# Reading substitutions in an antibody Fv designed against flavin reductase

The target is flavin reductase from Micromonospora.

Target sequence: MSTHGPVLPIWSCDGCGAPWPCATRRRELQAEFVDAPMSLALYMGSQFVRAAEDLTRAPAGTLHRRFLGWLR

Starting Fv, with heavy (HC) and light (LC) chains each numbered sequentially: VH: QVQLQQSGAELVKPGASVKLSCKASGYTSKSYLIYWVKQRPGQGLEWIGEINTKDGEKNFNEKFKSKATLTVDKSSSTAYMQLSSLTSEDSAVYYCTRPHPPDYWGQGTLVTVSA VL: DIQMTQSPASLSVSVGETVTITCRASENIDDGLAWYQQKQGKSPQLLVYAADNLMDGVPSRFSGSGSGTQYSLKINSLQSEDFGSYYCQHIDSNSRTFGGGTKLEIK

In silico complex, binder last:
């Protein structure tokens, strides 16, 4: 279980305080989903939708880049 | 309501050590991370290091690795920073903060190093 | 280590003006940037998290923007309570570097 999970509803990283997903979490997820890139995209898409509901003062385009833009 | 209460001002001699405290109260925190930040008079902010109060893990700015020692007493909800081998460069206000949004900051502790 | 270059170092402006403070990172920081306000004699306070997410209670005249290596904090229609110092900070798994600060003074 990752120590770099999100602190809800603020979506900061529990382990380092950076905006979730932090660099460490991105690396963990890429390794975990190395053979399943579509599954990673679906997982992150579901997290983006949840985050958009919580982070009402954050612009949607920037949230999209944050949650999905690091995917290939 | 969450508050971080820091210990009072310190006047110390060069070469001595000082131990600053940061006590959390009013607390239903979901975050365990405490940062320490230095601000010299009229200057900007410098991150010193951090301690995770859940597991005691620490991370330091390399500049402060030999200067600062971070500890926590879970029973009193108090984090500590010890500064060693004090010089005039260590004269500053030192803040503790819980940096996750919403952030909480201590009021700062003034340390003055004077012969 | 990532370097954070904040500009300007100081500004002298009048109430009602619009100001922009910039922070340049030495490499891409992927929106891992916060903005703080510090009023004279007080602790810093978070204004913006993750480049452009305004904290609750922060007036909408404040906005964060940018991506990659270049980020800005904009204050529209400056109010008297907005004078003080402003700092950017890069936060990720391995970095917590502050910019040098911007002192915003009344003209």
């Amino acid at each position: 279980m990752s120590t770099h999970g999100p602190v809800l509803p603020i979506w900061s990283c529990d382990g380092c305080g950076a905006p979730w997903p932090c660099a460490t979490r991105r690396r963990e997820l890429q390794a975990e989903f190395v053979d399943a890139p579509m599954s990673l995209a679906l997982y992150m898409g579901s997290q983006f939708v949840r985050a958009a509901e919580d982070l009402t003062r954050a612009p949607a385009g920037t949230l999209h880049r944050r949650f999905l833009g690091w995917l290939r | 309501q969450v508050q971080l209460q820091q210990s009072g001002a310190e006047l110390v001699k060069p070469g001595a050590s000082v131990k600053l405290s940061c006590k959390a109260s009013g607390y239903t925190s979901k975050s365990y991370l405490i940062y320490w930040v230095k601000q010299r008079p009229g200057q900007g902010l410098e991150w010193i290091g951090e301690i995770n109060t859940k597991d005691g893990e620490k991370n330091f700015n390399e500049k402060f690795k030999s200067k600062a020692t971070l500890t926590v007493d879970k029973s009193s909800s108090t984090a500590y920073m010890q500064l060693s081998s004090l010089t005039s460069e260590d004269s500053a206000v030192y803040y503790c903060t819980r940096p996750h949004p919403p952030d909480y900051w201590g009021q700062g502790t003034l340390v003055t190093v004077s012969a | 280590d990532i370097q954070m270059t904040q500009s300007p170092a100081s500004l002298s402006v009048s109430v009602g003006e619009t100001v922009t403070i910039t922070c340049r990172a030495s490499e891409n920081i992927d929106d891992g940037l916060a903005w703080y306000q510090q009023k004279q004699g007080k602790s810093p306070q978070l204004l913006v998290y993750a480049a452009d997410n305004l904290m609750d209670g922060v007036p909408s005249r404040f906005s964060g923007s940018g991506s990659g290596t270049q980020y800005s904090l904009k204050i529209n229609s400056l109010q008297s309570e907005d004078f003080g110092s402003y700092y950017c900070q890069h936060i990720d798994s391995n970095s917590r570097t502050f910019g040098g600060g911007t002192k915003l003074e009344i003209k």

All structures and binding effects described here are computed predictions, and none has been measured.

## 1. LC M55I

LC Met55, in CDR-L2, hydrogen-bonds through its backbone to target Arg57. What happens when branched isoleucine takes its place?

Result: Predicted binding is essentially unchanged, and the starting design remains the parent, the best design so far. Ile55 keeps the same bond, which probably depends little on the side chain.

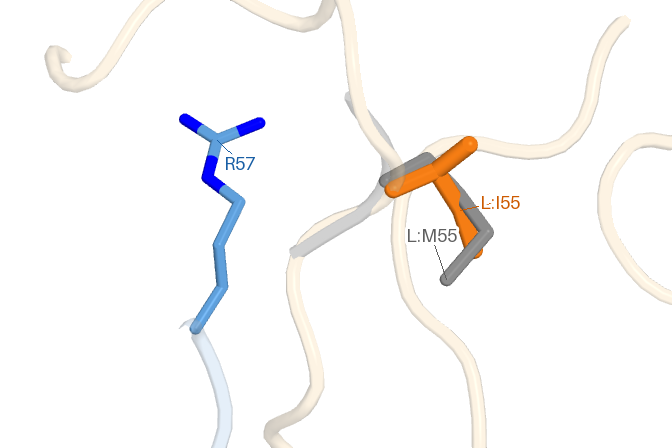
LC M55I beside target Arg57, with the old side chain in gray, the new one in orange and target residues in blue. The close-ups each come from a single predicted structure, whose polar contacts are dashed; only those that persist from model to model count as bonds in the text.

## 2. LC N53L

LC Asn53, also in CDR-L2, rests against target Ala58. How does leucine, similar in size but nonpolar, compare?

Result: Predicted affinity rises, and this variant becomes the parent. Leu53 lies against target Ile10, so a hydrophobic side chain seems to suit this nonpolar spot. The gain comes despite losses elsewhere, including a hydrogen bond from HC Tyr35 to the backbone of target Cys16.

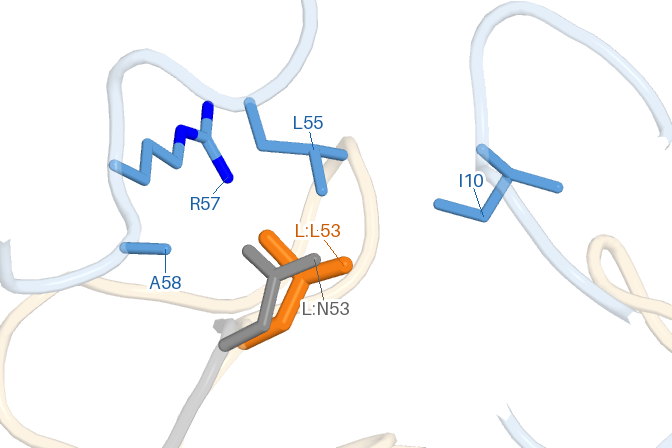
LC N53L with target Ile10, Leu55, Arg57 and Ala58.

## 3. HC P102R + LC S93D

HC Pro102, in CDR-H3, has no lasting contact with the target. LC Ser93, in CDR-L3, hydrogen-bonds to the side chain and backbone of target Thr24. What follows from putting a charge at each position?

Result: Predicted binding is improved, and both substitutions are carried forward. Asp93 keeps the bonds to Thr24, touches target Cys16 and forms a salt bridge with target Arg27. Arg102 only grazes target Ile10, while nearby HC Pro99 gains contact with target Cys16 and Gly17. The salt bridge is a plausible contributor, but the paired changes cannot be credited separately.

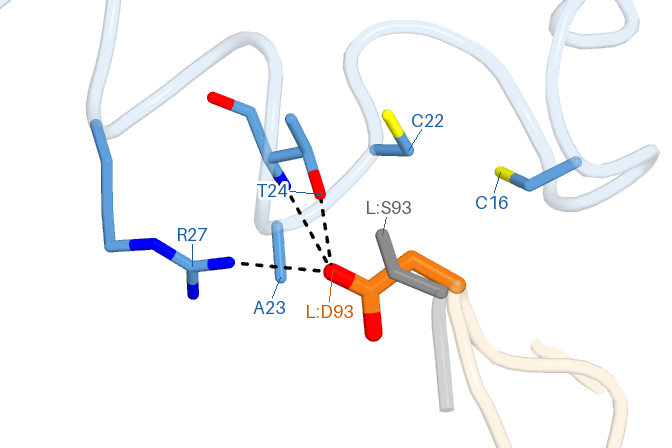
LC S93D with target Cys16, Thr24 and Arg27.

## 4. LC A50Y

LC Ala50, in CDR-L2, sits against target Pro19. Aromatic rings often stack on proline, but they also need room. How does tyrosine fare here?

Result: Predicted affinity falls sharply, and Ala50 stays. The variant has no reliably modelled binding position, so its contacts cannot be interpreted. The space beside Pro19 may be too tight for a ring at this position.

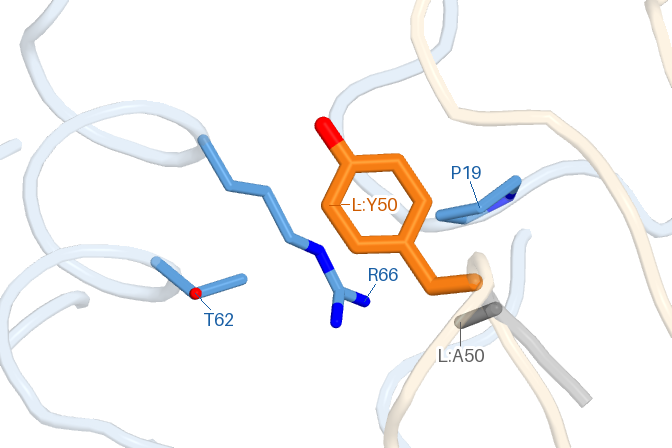
LC A50Y with target Pro19, Thr62 and Arg66.

## 5. LC D93Y

LC Asp93 touches target Cys16, hydrogen-bonds to Thr24 and pairs with Arg27. What is the effect of trading its charge for an aromatic surface?

Result: Predicted binding is greatly reduced, so the parent is kept. Tyr93 lies against target His4, Cys16 and Ala23, but the Thr24 bonds and the salt bridge are gone. Extra packing apparently cannot replace those polar interactions.

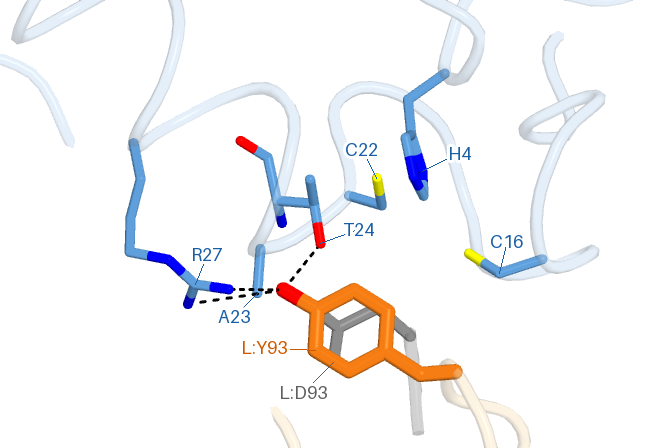
LC D93Y with target His4, Cys16, Ala23, Thr24 and Arg27.

## 6. LC G32Y

LC Gly32, in CDR-L1, makes only glancing contact with target Pro19. What does tyrosine do where there was no side chain?

Result: Predicted affinity rises, giving a new parent. Tyr32 presses against target Pro19 and Cys22, and hydrogen-bonds to Arg26 and the backbone of Pro21 and Ala23. LC Ile91 also shifts its contact from target Ala18 to Pro19. Unlike position 50, this site seems to offer both room for a ring and partners for a hydroxyl.

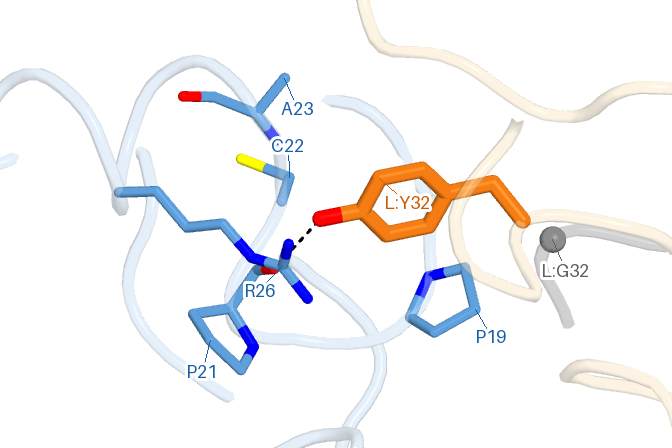
LC G32Y with target Pro19, Pro21, Cys22, Ala23 and Arg26.

## 7. HC K30T + LC Y32N

HC Lys30, in CDR-H1, just brushes target Asp14, while LC Tyr32 engages the target from Pro19 to Arg26. How do smaller polar residues compare?

Result: Predicted binding is reduced, and neither substitution is kept. Thr30 remains marginal. Asn32 still touches Pro19 but loses Cys22 and the hydrogen bonds, probably because it is too short. That would agree with variant 6, though an effect of HC K30T cannot be excluded.

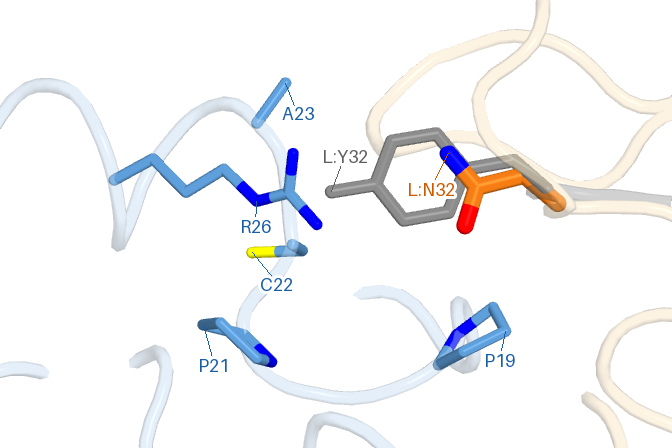
LC Y32N with target Pro19, Pro21, Cys22, Ala23 and Arg26.

## 8. HC H100Y

HC His100, in CDR-H3, lies against target Asp14. What changes with a larger ring?

Result: Predicted affinity falls, so His100 remains. Tyr100 contacts target Gly17 instead. HC Pro99 loses target Cys16 and Gly17, and HC Pro101 loses target Ser12, suggesting that the added bulk disturbs the fit of the whole loop.

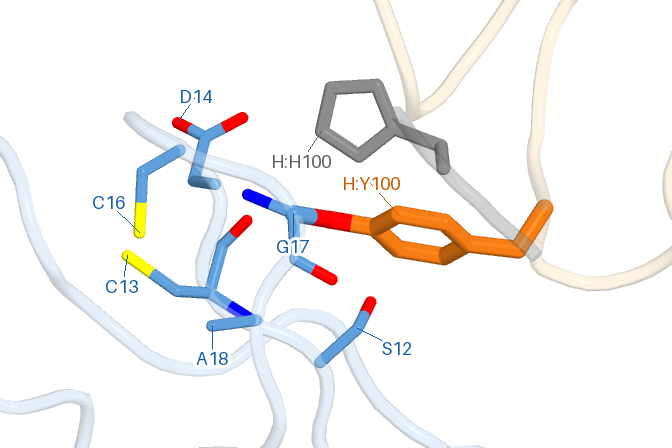
HC H100Y with target Ser12, Asp14, Cys16 and Gly17.

## 9. LC D93E

LC Asp93 bonds to target Thr24 and Arg27 and touches Cys16. Does it matter if the acid is one carbon longer?

Result: Predicted binding is about the same, and the parent stands. Glu93 loses the bond to the Thr24 backbone but keeps the side-chain bond, the salt bridge and the Cys16 contact. Together with variant 5, this suggests that polar pairing matters more here than exact length.

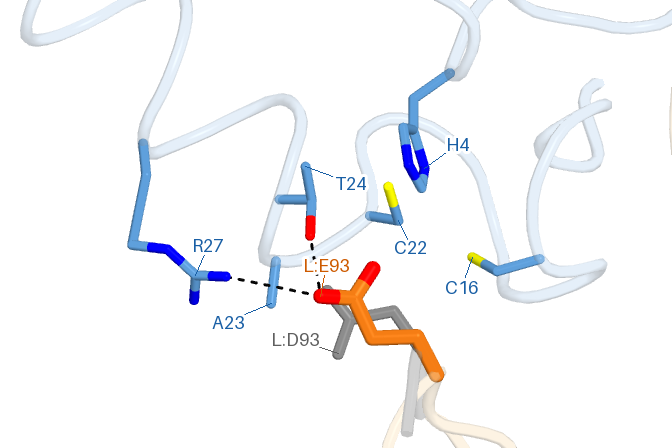
LC D93E with target Cys16, Thr24 and Arg27.

## 10. HC L33S + HC P101I

HC Leu33, in CDR-H1, touches target Cys16, and HC Pro101, in CDR-H3, fits against target Ile10 and Ser12. How does the interface respond to serine at the first and isoleucine at the second?

Result: Predicted affinity drops steeply, and both substitutions are discarded. Ser33 gives up Cys16 for a hydrogen bond to the backbone of target Gly15, and Ile101 retains only Ile10. New polar contacts appear, including a salt bridge from HC Arg98 to target Asp14. Lost packing or lost proline rigidity may outweigh them, but neither substitution is tested alone.

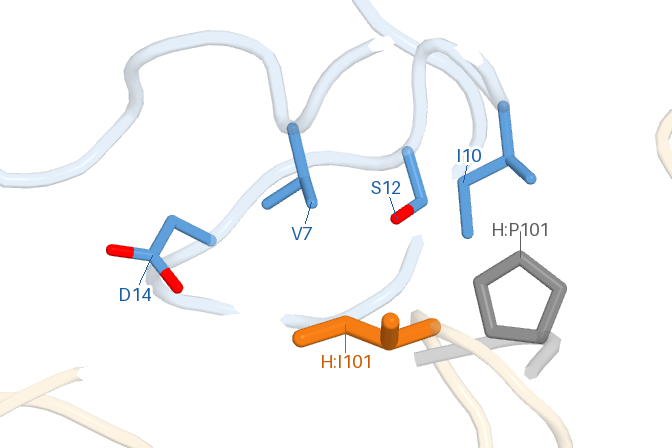
HC P101I with target Ile10, Ser12 and Asp14, the old binder overlaid on the new pose.

## 11. HC L33F

HC Leu33 offers target Cys16 an aliphatic surface. What if that surface is aromatic and larger?

Result: Predicted binding is much reduced, and leucine is retained. Phe33 still touches Cys16, and LC Ile91 slips from target Pro19 to Ala18. These small changes do not explain so large a loss, though the site may require leucine's particular shape.

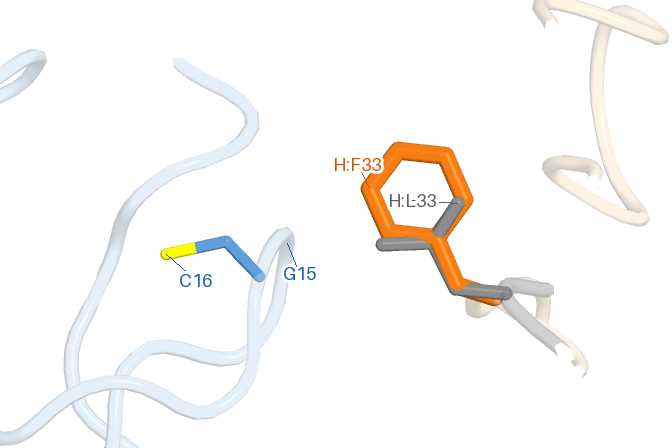
HC L33F with target Gly15 and Cys16.

## 12. LC D56E

LC Asp56, in CDR-L2, forms a salt bridge with target Arg57. What does lengthening it do?

Result: Predicted affinity holds roughly steady, and the parent is unchanged. Glu56 hardly reaches Arg57, so this particular bridge may contribute little, or a nearby negative charge may be enough.

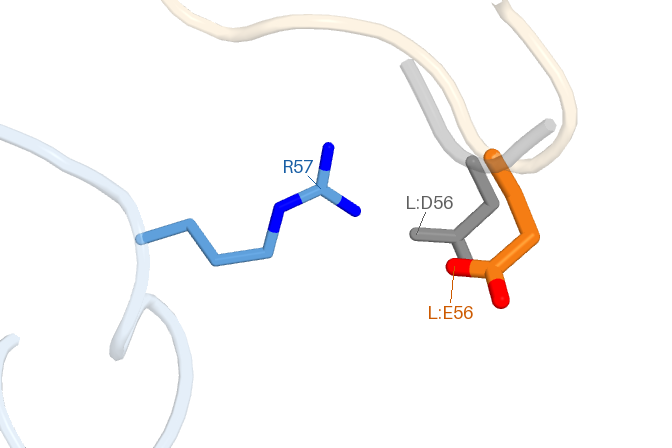
LC D56E with target Arg57.

## 13. LC D31G + LC D56T

LC Asp31, in CDR-L1, pairs with target Arg65, as LC Asp56 does with target Arg57. What happens when both become neutral?

Result: Predicted affinity falls a long way, so both aspartates stay. Neither new residue holds a contact with the target. LC Asp30 also loses its salt bridge to target Arg26, and LC Tyr32 loses target Cys22. Variant 12 hints that Asp31 matters more, but that variant kept the charge at position 56, so the question remains open.

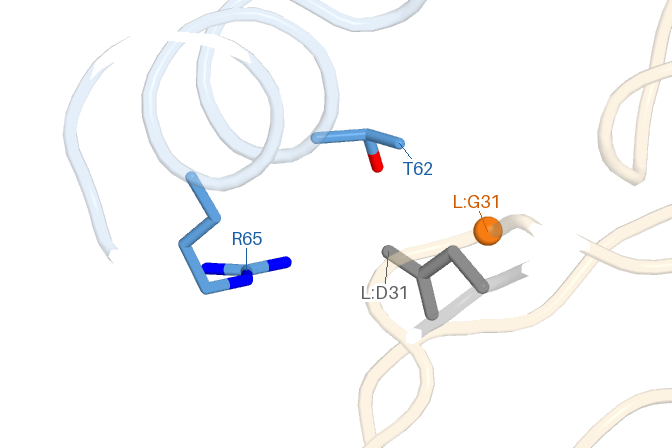
LC D31G with target Thr62 and Arg65.

## 14. LC L54F

LC Leu54, in CDR-L2, rests on target Arg57. How does phenylalanine do against the same arginine?

Result: Predicted binding is strongly reduced, and Leu54 is kept. Phe54 only skims Arg57. The rigid ring may fit poorly here, although the contacts alone do not account for the size of the drop.

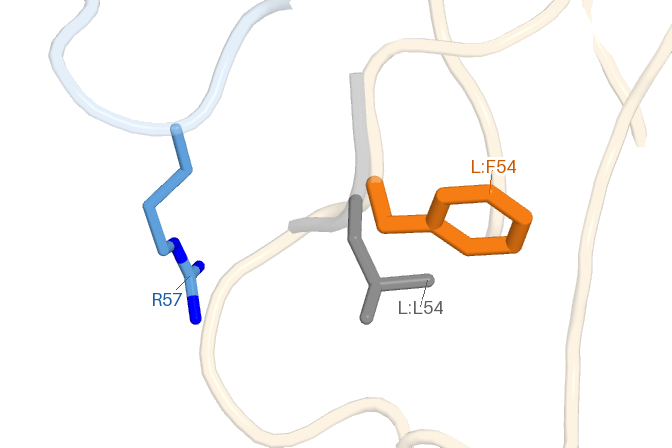
LC L54F with target Arg57.

## 15. LC D92K

LC Asp92, in CDR-L3, lightly touches target Ala18 and Ala23. What comes of reversing its charge?

Result: There is a large fall in predicted affinity, and the parent is retained. Lys92 just grazes Ala23, while neighboring LC Asp93 loses target Cys16 and its bond to the Thr24 backbone. Lysine may unsettle the loop or be repelled by target Arg26 and Arg27. A residue with little direct contact can still matter.

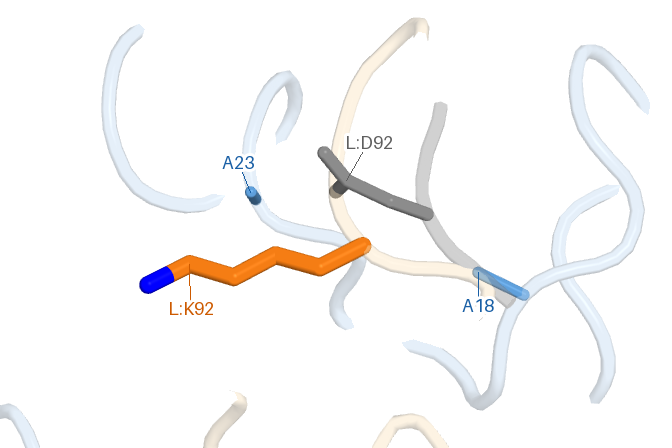
LC D92K with target Ala18 and Ala23.

## 16. LC Y49F

LC Tyr49, a framework residue, lies against target Ser12 and Pro19 and hydrogen-bonds to the backbone of Gly17 and Ala18. What is the effect of removing just its hydroxyl?

Result: Predicted binding is reduced, so tyrosine stays. Phe49 touches Ser12, Ala18 and Pro19 but makes no hydrogen bonds. The hydroxyl probably anchors the ring to this target loop.

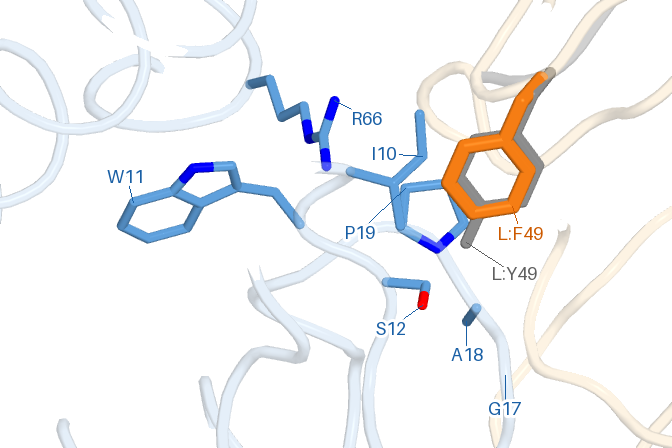
LC Y49F with target Ser12, Gly17, Ala18 and Pro19.

## 17. LC I91A + LC R96L

In CDR-L3, LC Ile91 contacts target Pro19, and LC Arg96 hydrogen-bonds to the backbone of target Cys16. How do alanine and leucine serve in their places?

Result: Predicted affinity falls sharply, and neither substitution is adopted. No dependable bound structure emerges. Alanine offers less packing surface and leucine's side chain cannot donate a hydrogen bond, so either or both could be responsible.

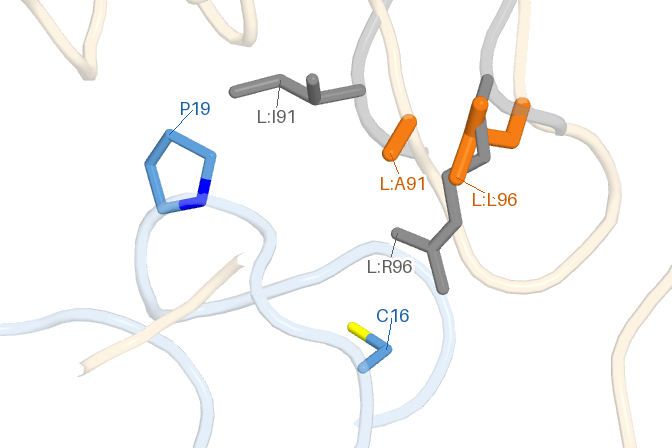
LC I91A + LC R96L with target Cys16 and Pro19.

## The final design

The best design is variant 6, which carries HC P102R + LC G32Y + LC N53L + LC S93D. Its predicted binding is greatly improved over the start, and its interface is modelled with confidence. In this model, LC Leu53 rests on target Ala58, while LC Met55 and HC Arg102 contact target Ile10.

Final sequence: VH: QVQLQQSGAELVKPGASVKLSCKASGYTSKSYLIYWVKQRPGQGLEWIGEINTKDGEKNFNEKFKSKATLTVDKSSSTAYMQLSSLTSEDSAVYYCTRPHPRDYWGQGTLVTVSA VL: DIQMTQSPASLSVSVGETVTITCRASENIDDYLAWYQQKQGKSPQLLVYAADLLMDGVPSRFSGSGSGTQYSLKINSLQSEDFGSYYCQHIDDNSRTFGGGTKLEIK

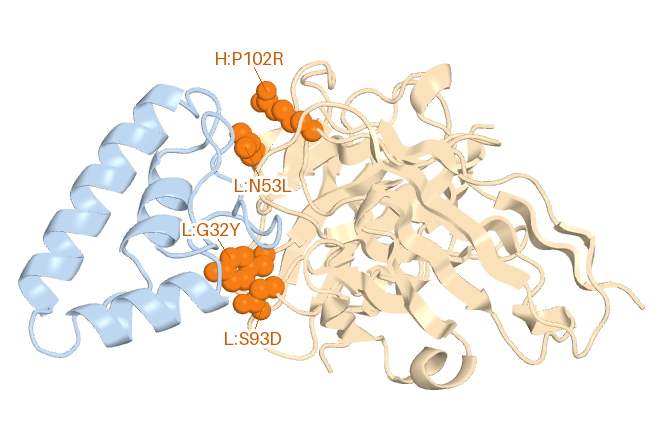
The whole final complex, with the target in pale blue, the binder in pale orange and side chains that differ from the start as orange spheres.

## What this target wants from a binder

The predictions favor close packing and hydrogen bonding along the target's stretch from Ile10 to Ala23. Tyrosines at LC 32 and LC 49 supply both, with rings against Pro19 and bonds to the target backbone. LC Ile91 and a small LC Ala50 also meet Pro19, while HC Leu33 and LC Arg96 engage Cys16. HC Pro99, His100 and Pro101 fit along the same stretch, and leucines suit LC 53 and LC 54, near target Ala58 and Arg57.

They also favor acids facing the target's arginines: aspartate or glutamate at LC 93 for Arg27 and Thr24, with LC Asp30 and Asp31 retained for Arg26 and Arg65. Either acid is tolerated at LC 56.

The changes they disfavor are lysine at LC 92, neutralizing LC 31 and LC 56 together, removing the hydroxyl of LC Tyr49, and the paired replacements tried at HC 33 and 101 and at LC 91 and 96. Larger aromatic side chains reduce predicted binding at HC 33, HC 100, LC 50, LC 54 and LC 93. Added bulk is favored at LC 32, where a ring appears to fill empty space and find polar partners.